# Interface mutations in a nanobody against a SinR-like protein

The target is a SinR-like protein from Enterobacterales.

Target sequence: MARYIITYDLVNRKDYGPLIERIKKYRKWAHPLESVWIVMTDDSATKIRDDLKNCLDNDDKVLVMKTTQGASWSGLNNNVSEWIKNNPAS

Starting nanobody sequence: EVQLVESGGGLVQPGGSLRLSCAASGVTGRIVLMGWFRQAPGKGREFVATHSSISGIERTNYADSVKGRFTISRDNAGNSVYLQMNSLRAEDTAVYYCLFHVFYSGVGRADVTYWGQGTQVTVSS

Computed backbone of the complex, before any changes:
Amino acid sequence: MARYIITYDLVNRKDYGPLIERIKKYRKWAHPLESVWIVMTDDSATKIRDDLKNCLDNDDKVLVMKTTQGASWSGLNNNVSEWIKNNPAS
Amino acid sequence: EVQLVESGGGLVQPGGSLRLSCAASGVTGRIVLMGWFRQAPGKGREFVATHSSISGIERTNYADSVKGRFTISRDNAGNSVYLQMNSLRAEDTAVYYCLFHVFYSGVGRADVTYWGQGTQVTVSS
Repeated sequence: MARYIITYDLVNRKDYGPLIERIKKYRKWAHPLESVWIVMTDDSATKIRDDLKNCLDNDDKVLVMKTTQGASWSGLNNNVSEWIKNNPAS
Repeated sequence: EVQLVESGGGLVQPGGSLRLSCAASGVTGRIVLMGWFRQAPGKGREFVATHSSISGIERTNYADSVKGRFTISRDNAGNSVYLQMNSLRAEDTAVYYCLFHVFYSGVGRADVTYWGQGTQVTVSS
């Protein structure tokens, strides 16, 4: 499995409930910030982006990026901090 | 339990005005978006207006069909959203639904979209 950051900038012209439900279908995920998720998957960044685009407007923006091992954070929820420690990039 | 209650709908003549209200109770997460959608008989639910505050960025959007006629606002406490509808037209006839999108940070809980039950707006002469 690889570790990905998903981030988006939504124009908020539709119901994004389906977007949230699609991201939650990854077996391992965390939601550290209002527009940022971390997921673990064998899917490619391109496949992740394509799947999420089905839930977005044409004006919405999304970025999917595979991470390396190095990570640092401040001010995150303890559950999210423990999740990141327990789900390193391979 | 989160509940959204709409009010303010009714029957009005073309050119008239209505003010819709939606109040939320039981919300424990951060409300990052409030909005209004509408559904005419036999049609899909369509976007009307939203106000959001996400990551410190505030954004207000209107459907093109309502720009200049409708105004979205919220109270200071942030648990209520309003839609002032002026210069109403027959094509504005629909059930109007409020929507709140609530952010929850974590690993076992994520954002939730809550919908109101709807309020009927009828514009007829």

Residues are numbered sequentially along each chain. Every structure, gain, loss and neutral result described here was computed, not measured.

## V107P

The first candidate changed one residue in CDR3 of the starting design, the first parent. V107 sat in a greasy pocket of the target, against A30, N79, V80 and W83. The mutation was predicted to be beneficial, and P107 was carried forward. Proline kept N79, V80 and W83 but gave up A30, so added contact does not explain the gain. A likely reason is proline's rigidity, which may hold the loop in a shape suited to binding.

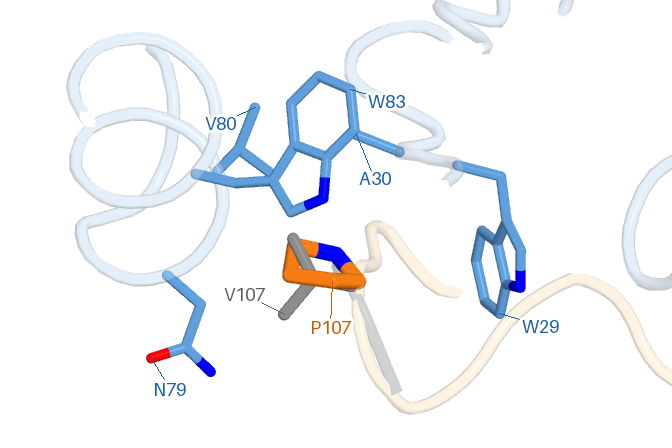
Close-up of V107P with target residues W29, A30, N79, V80 and W83; the old side chain is gray, the new one orange and the target's residues blue. Here and below, any dashes link polar atoms that lie close in one sampled model; the text goes by what most predictions agree on, which may be fewer bonds.

## R30V + R109S

In CDR1, the binder's R30 lay against the target's E34 and formed a salt bridge with it. R109, in CDR3, made only slight contact with the target's W29. Replacing both gave a large predicted loss, and the parent was kept. The model could not place the variant reliably, so its contacts cannot be read. Valine has no charge with which to answer E34, which probably contributed, although the pair does not separate the two mutations.

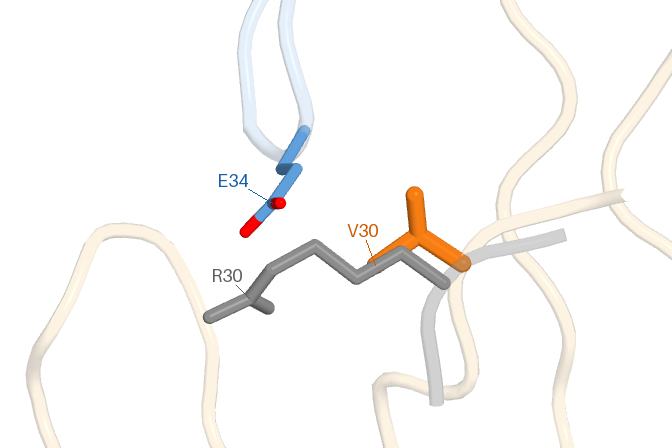
Close-up of R30V beside target residue E34.

## L33W + S105E

L33 of CDR1 rested on the target's N12, while the side chain of S105 in CDR3 hydrogen-bonded to the backbone of H31. This candidate enlarged both residues. Computed binding went down, and neither mutation was kept. W33 spread over N12, K14, D15 and Y16 and bonded to the backbone of N12. E105 left H31 for P32, L76, N77 and V80, with hydrogen bonds to N77. The contacts alone do not explain the loss, since both new residues touched more of the target than the old ones.

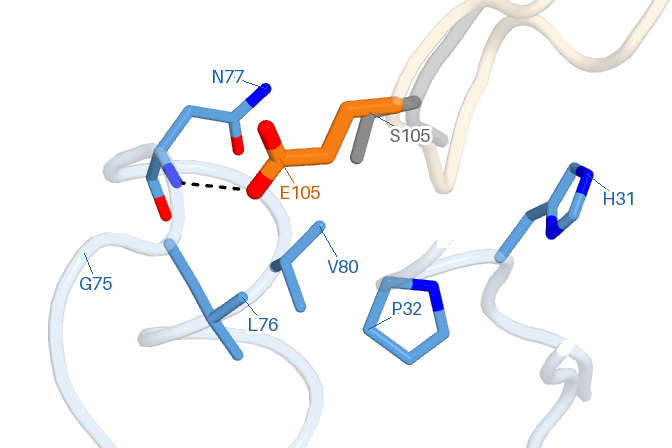
Close-up of S105E with target residues H31, P32, G75, L76, N77 and V80.

## S52D

The parent's S52, in CDR2, hydrogen-bonded to the target's N12. Aspartate in its place was computed to be unfavorable, so serine stayed. D52 bonded to Y16 instead, and the neighborhood shifted with it: T50 lost its hydrogen bond to the backbone of N12, L33 moved from N12 to R13 and Y16, and F47 traded R13 for K14. The larger, charged side chain probably disturbed a group of small contacts centered on N12.

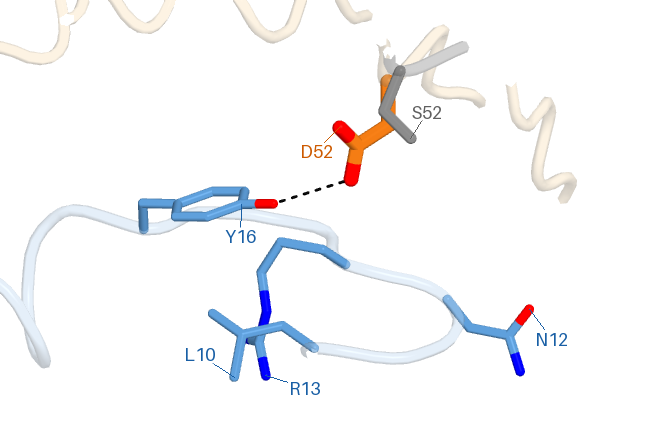
Close-up of S52D with target residues L10, N12, R13 and Y16.

## R30D + P107I

This candidate reversed the charge at R30, the partner of the target's E34, and replaced P107, which lay on N79, V80 and W83. Predicted binding was greatly reduced, and the parent stood. The modelled placement was again too uncertain to show what replaced the old contacts. An aspartate facing E34 would set two negative charges against each other, a plausible source of trouble, but the share due to isoleucine is unknown.

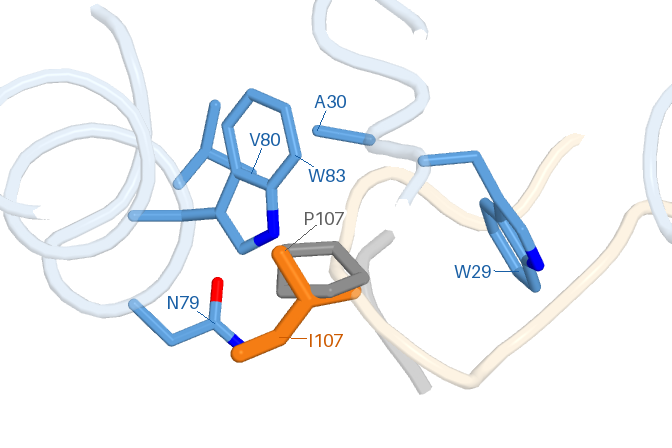
Close-up of P107I with target residues W29, A30, N79, V80 and W83.

## S53W + G106D

S53, in CDR2, lay at the edge of the interface with only slight contact to E34. G106, in CDR3, paired backbone to backbone with the target's H31. Changing both was predicted to be strongly deleterious, and neither was adopted. W53 gained nothing beyond the same slight contact. D106 lost the pairing with H31 and only grazed N77 and N79, while S105 lost its bond to H31 and L99 its contact with D15. Glycine's lack of a side chain probably lets the loop approach H31 closely, though the effect of W53 was not isolated.

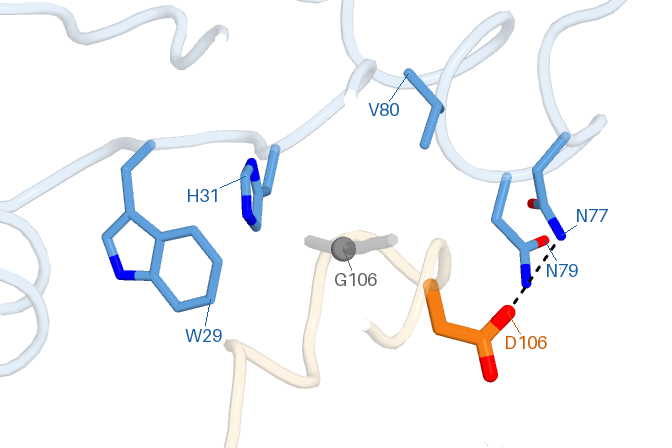
Close-up of G106D with target residues W29, H31, N77, N79 and V80.

## R30M + P107V

Here methionine replaced R30, which bridged to E34, and valine returned at position 107, where proline touched N79, V80 and W83. The result was a large predicted loss, and the parent was retained. No reliable placement was obtained. Valine at 107 had already supported a modelled interface in the starting design, so the size of the drop points toward the loss of arginine's positive charge, without proving it.

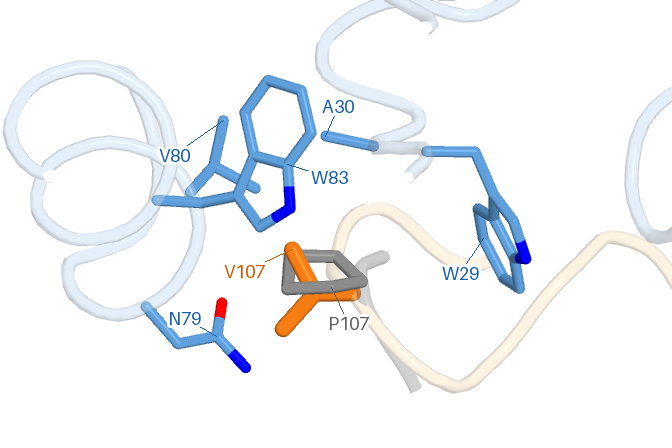
Close-up of P107V with target residues W29, A30, N79, V80 and W83.

## L33M + T113S

L33 of CDR1 rested on N12, and T113, late in CDR3, made slight contact with D15 and G17 of the target. The double mutation was predicted to be beneficial, and M33 and S113 both joined P107 in the parent. M33 kept the contact with N12, while S113 formed a hydrogen bond to D15. Nearby, S52 came to rest on N12 and H101 on Y16. The smaller serine may fit better beside D15, but the two mutations were not tested apart.

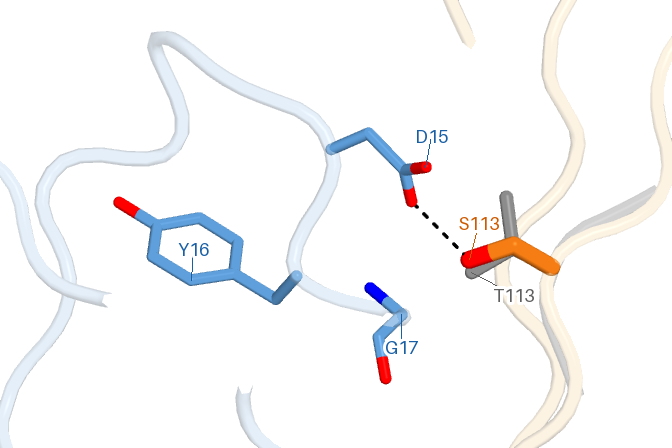
Close-up of T113S with target residues D15, Y16 and G17.

## S53N + H101E

S53 still made only slight contact with E34, while H101 in CDR3 lay on the target's Y16 and I20. With both replaced, computed binding went down sharply, and the parent was unchanged. N53 behaved much like serine. E101 formed a salt bridge with R13 but came close to the like-charged D15 and gave up I20. M33 and T50 also lost their contacts with N12, and F47 shifted from R13 to K14. Repulsion from D15 may have offset the new bridge.

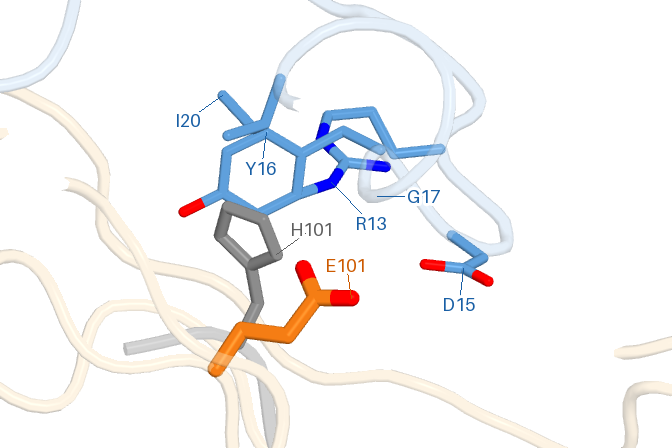
Close-up of H101E with target residues R13, D15, Y16, G17 and I20.

## S52R + S113R

This candidate placed arginine at two serine positions: S52, which touched and hydrogen-bonded to N12, and S113, which hydrogen-bonded to D15. It was predicted to be far worse than the parent, and both serines remained. R113 did form a salt bridge with D15, and R52 bonded to the backbone of L10, V11 and R13. Yet M33 and T50 lost N12, and F37 lost K14. The bulk of the arginines probably disrupted the close fit around N12, at a cost the new polar contacts did not cover.

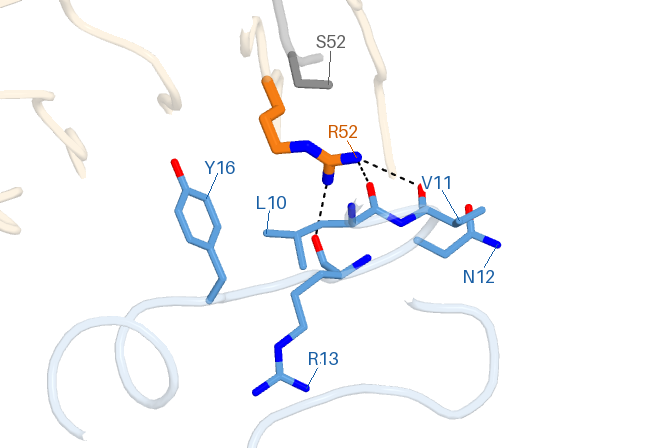
Close-up of S52R with target residues L10, V11, N12, R13 and Y16.

## D111Y

D111, in CDR3, lay against the target's I20 and hydrogen-bonded to H31. Its replacement by tyrosine, tested alone, was computed to be highly unfavorable, and aspartate was kept. Y111 still touched I20 and now lay on H31, but the hydrogen bond was gone, and H101 moved from I20 to D15. Losing a compact, negatively charged partner for H31 is the likeliest reason.

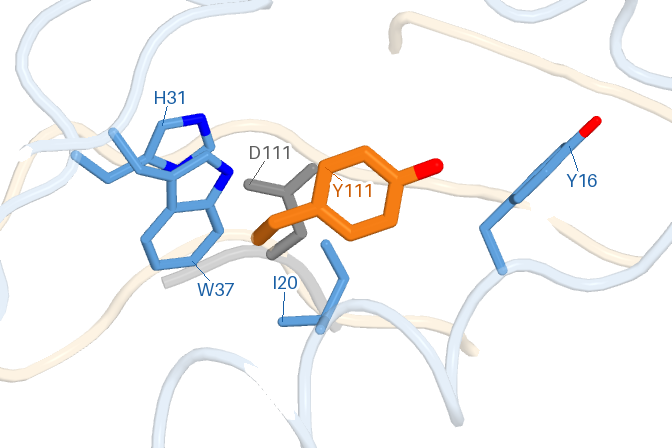
Close-up of D111Y with target residues Y16, I20, H31 and W37.

## F103L

The ring of F103, in CDR3, covered the target's H31, L33 and E34. Leucine, the only change in this candidate, brought a large predicted loss, and phenylalanine stayed. The variant had no dependable modelled placement, so its own contacts are unknown. Leucine is greasy too, but smaller and not aromatic, which suggests that this site needs the breadth of a ring.

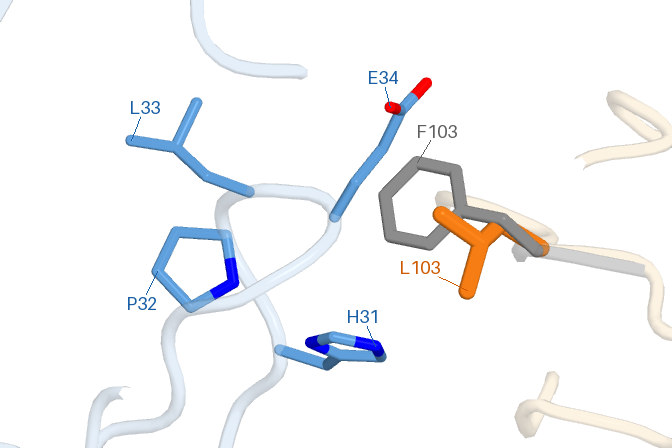
Close-up of F103L, with the variant laid onto the earlier design's pose, and target residues H31, P32, L33 and E34.

## I54W + S55N

I54, in CDR2, lay loosely near N12, E34 and S35. Its neighbor S55 used its backbone to hydrogen-bond to E34. Predicted binding was improved by the pair, and W54 and N55 entered the parent. W54 settled on L10 and E34 and hydrogen-bonded to N12. N55 kept the backbone bond and added one to S35. M33 also reached Y16, and T50 now touched N12. A broad aromatic and a longer polar side chain seem to fill this edge better, though their shares are unknown.

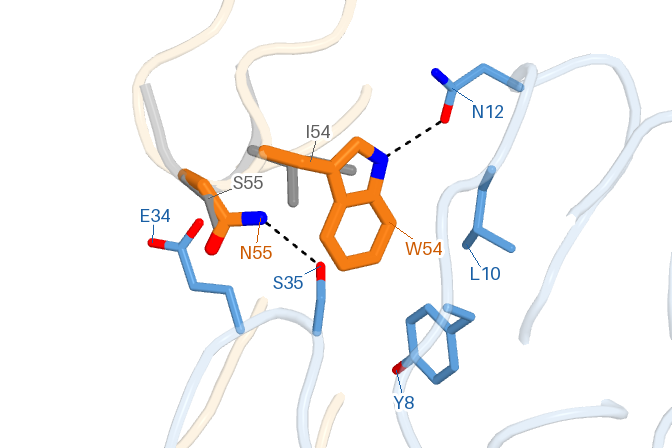
Close-up of I54W and S55N with target residues Y8, L10, N12, E34 and S35.

## N55Y + G108W

N55 held E34 through its backbone and also bonded to S35, while G108 in CDR3 made slight contact with W29. Substituting large aromatics at both positions was predicted to be severely deleterious, and the parent was kept. The model gave no trustworthy placement. Both side chains are much bulkier than those they replaced, so crowding is plausible, but the candidate cannot show which one did the harm.

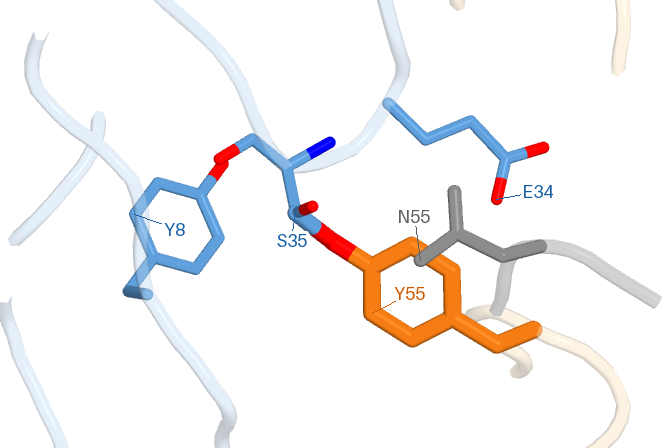
Close-up of N55Y with target residues Y8, E34 and S35.

## M33L + R109V

M33 touched N12 and Y16, and R109 lay loosely by W29. Reverting the first to leucine and making the second valine left predicted binding essentially unchanged, so the parent was not replaced. L33 held the same two residues, and V109 made the same slight contact. Leucine and methionine are similar in size and greasiness, which fits a neutral result, as does the marginal role of R109.

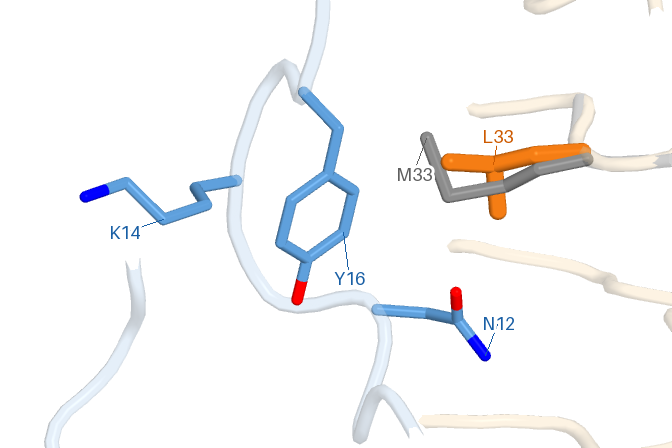
Close-up of M33L with target residues N12, K14 and Y16.

## L99F

L99, in CDR3, rested on the target's D15. Phenylalanine was computed to be neutral here, and leucine was retained. F99 touched D15 just as L99 had. The extra ring surface apparently found no new partner on the target.

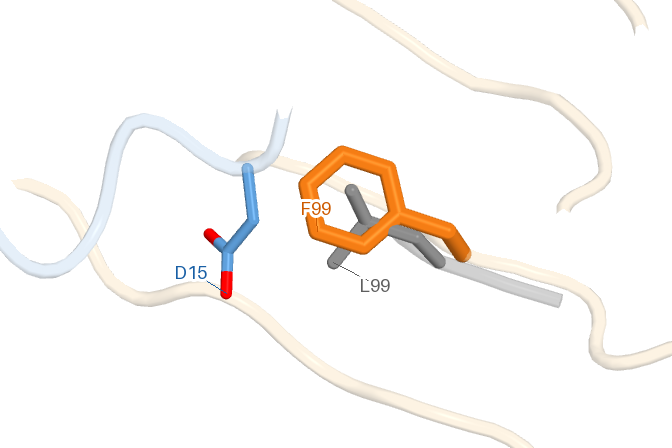
Close-up of L99F beside target residue D15.

## S105G + A110S

S105 hydrogen-bonded to the backbone of H31, and A110 sat between W29 and W37 of the target. This candidate showed a predicted loss, and neither mutation was accepted. S110 kept both tryptophans and even gained a hydrogen bond to H31, whereas G105 was left with slight contact to H31. The missing serine bond is a reasonable explanation, although a cost from S110 cannot be excluded.

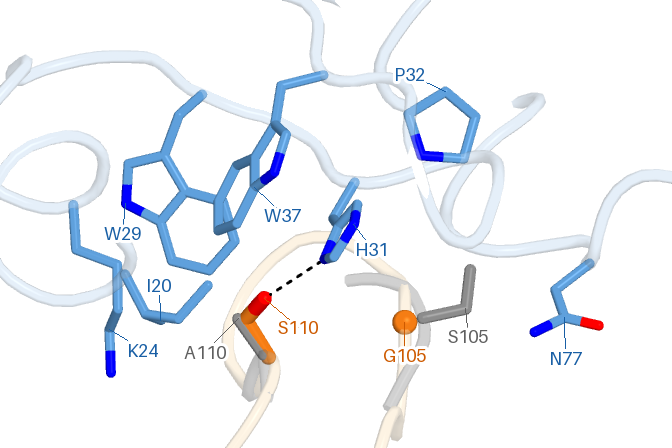
Close-up of S105G and A110S with target residues I20, K24, W29, H31, P32, W37 and N77.

## Final design

The best design carried V107P, L33M, T113S, I54W and S55N, and its predicted binding was far better than that of the starting nanobody.

Final nanobody sequence: EVQLVESGGGLVQPGGSLRLSCAASGVTGRIVMMGWFRQAPGKGREFVATHSSWNGIERTNYADSVKGRFTISRDNAGNSVYLQMNSLRAEDTAVYYCLFHVFYSGPGRADVSYWGQGTQVTVSS

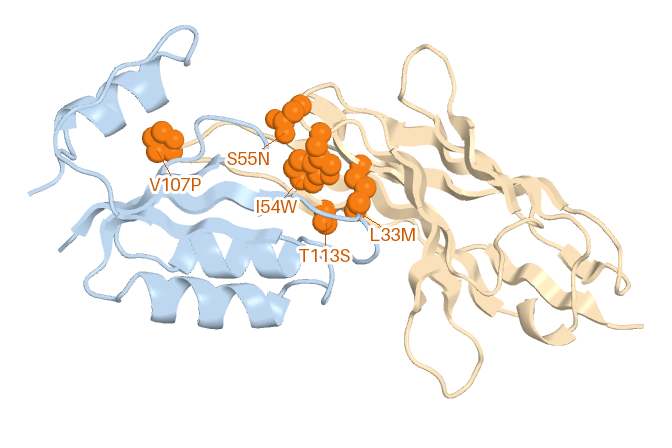
The whole final complex, with the target in pale blue, the binder in pale orange and the side chains that differ from the start as orange spheres.

## What this target wants from a binder

The predictions favor a CDR3 that stays close to H31. F103 should remain a broad aromatic over H31, L33 and E34, and D111 a compact acid that can bond to H31. S105 and G106 are best left small, with serine's hydrogen bond preserved, though both were tested only in pairs. At 107, proline was favored over valine, and it suits the surface formed by N79, V80 and W83.

Around N12, the predictions favor a small, neutral serine at 52; acid and arginine both disturbed its neighbors. Position 33 accepts leucine or methionine, while tryptophan appeared only in a losing pair. Tryptophan at 54 with asparagine at 55 suits the edge formed by L10, N12, E34 and S35, but tyrosine at 55 is a risk.

E34 appears to call for a positive charge at position 30, since every candidate without R30 fared far worse, always alongside a second mutation. Near D15, a small serine at 113 is favored, an acid at 101 is best avoided, and position 99 tolerates either leucine or phenylalanine. Overall, the predictions favor preserving close, well-matched contacts over adding bulk or charge merely to gain new ones.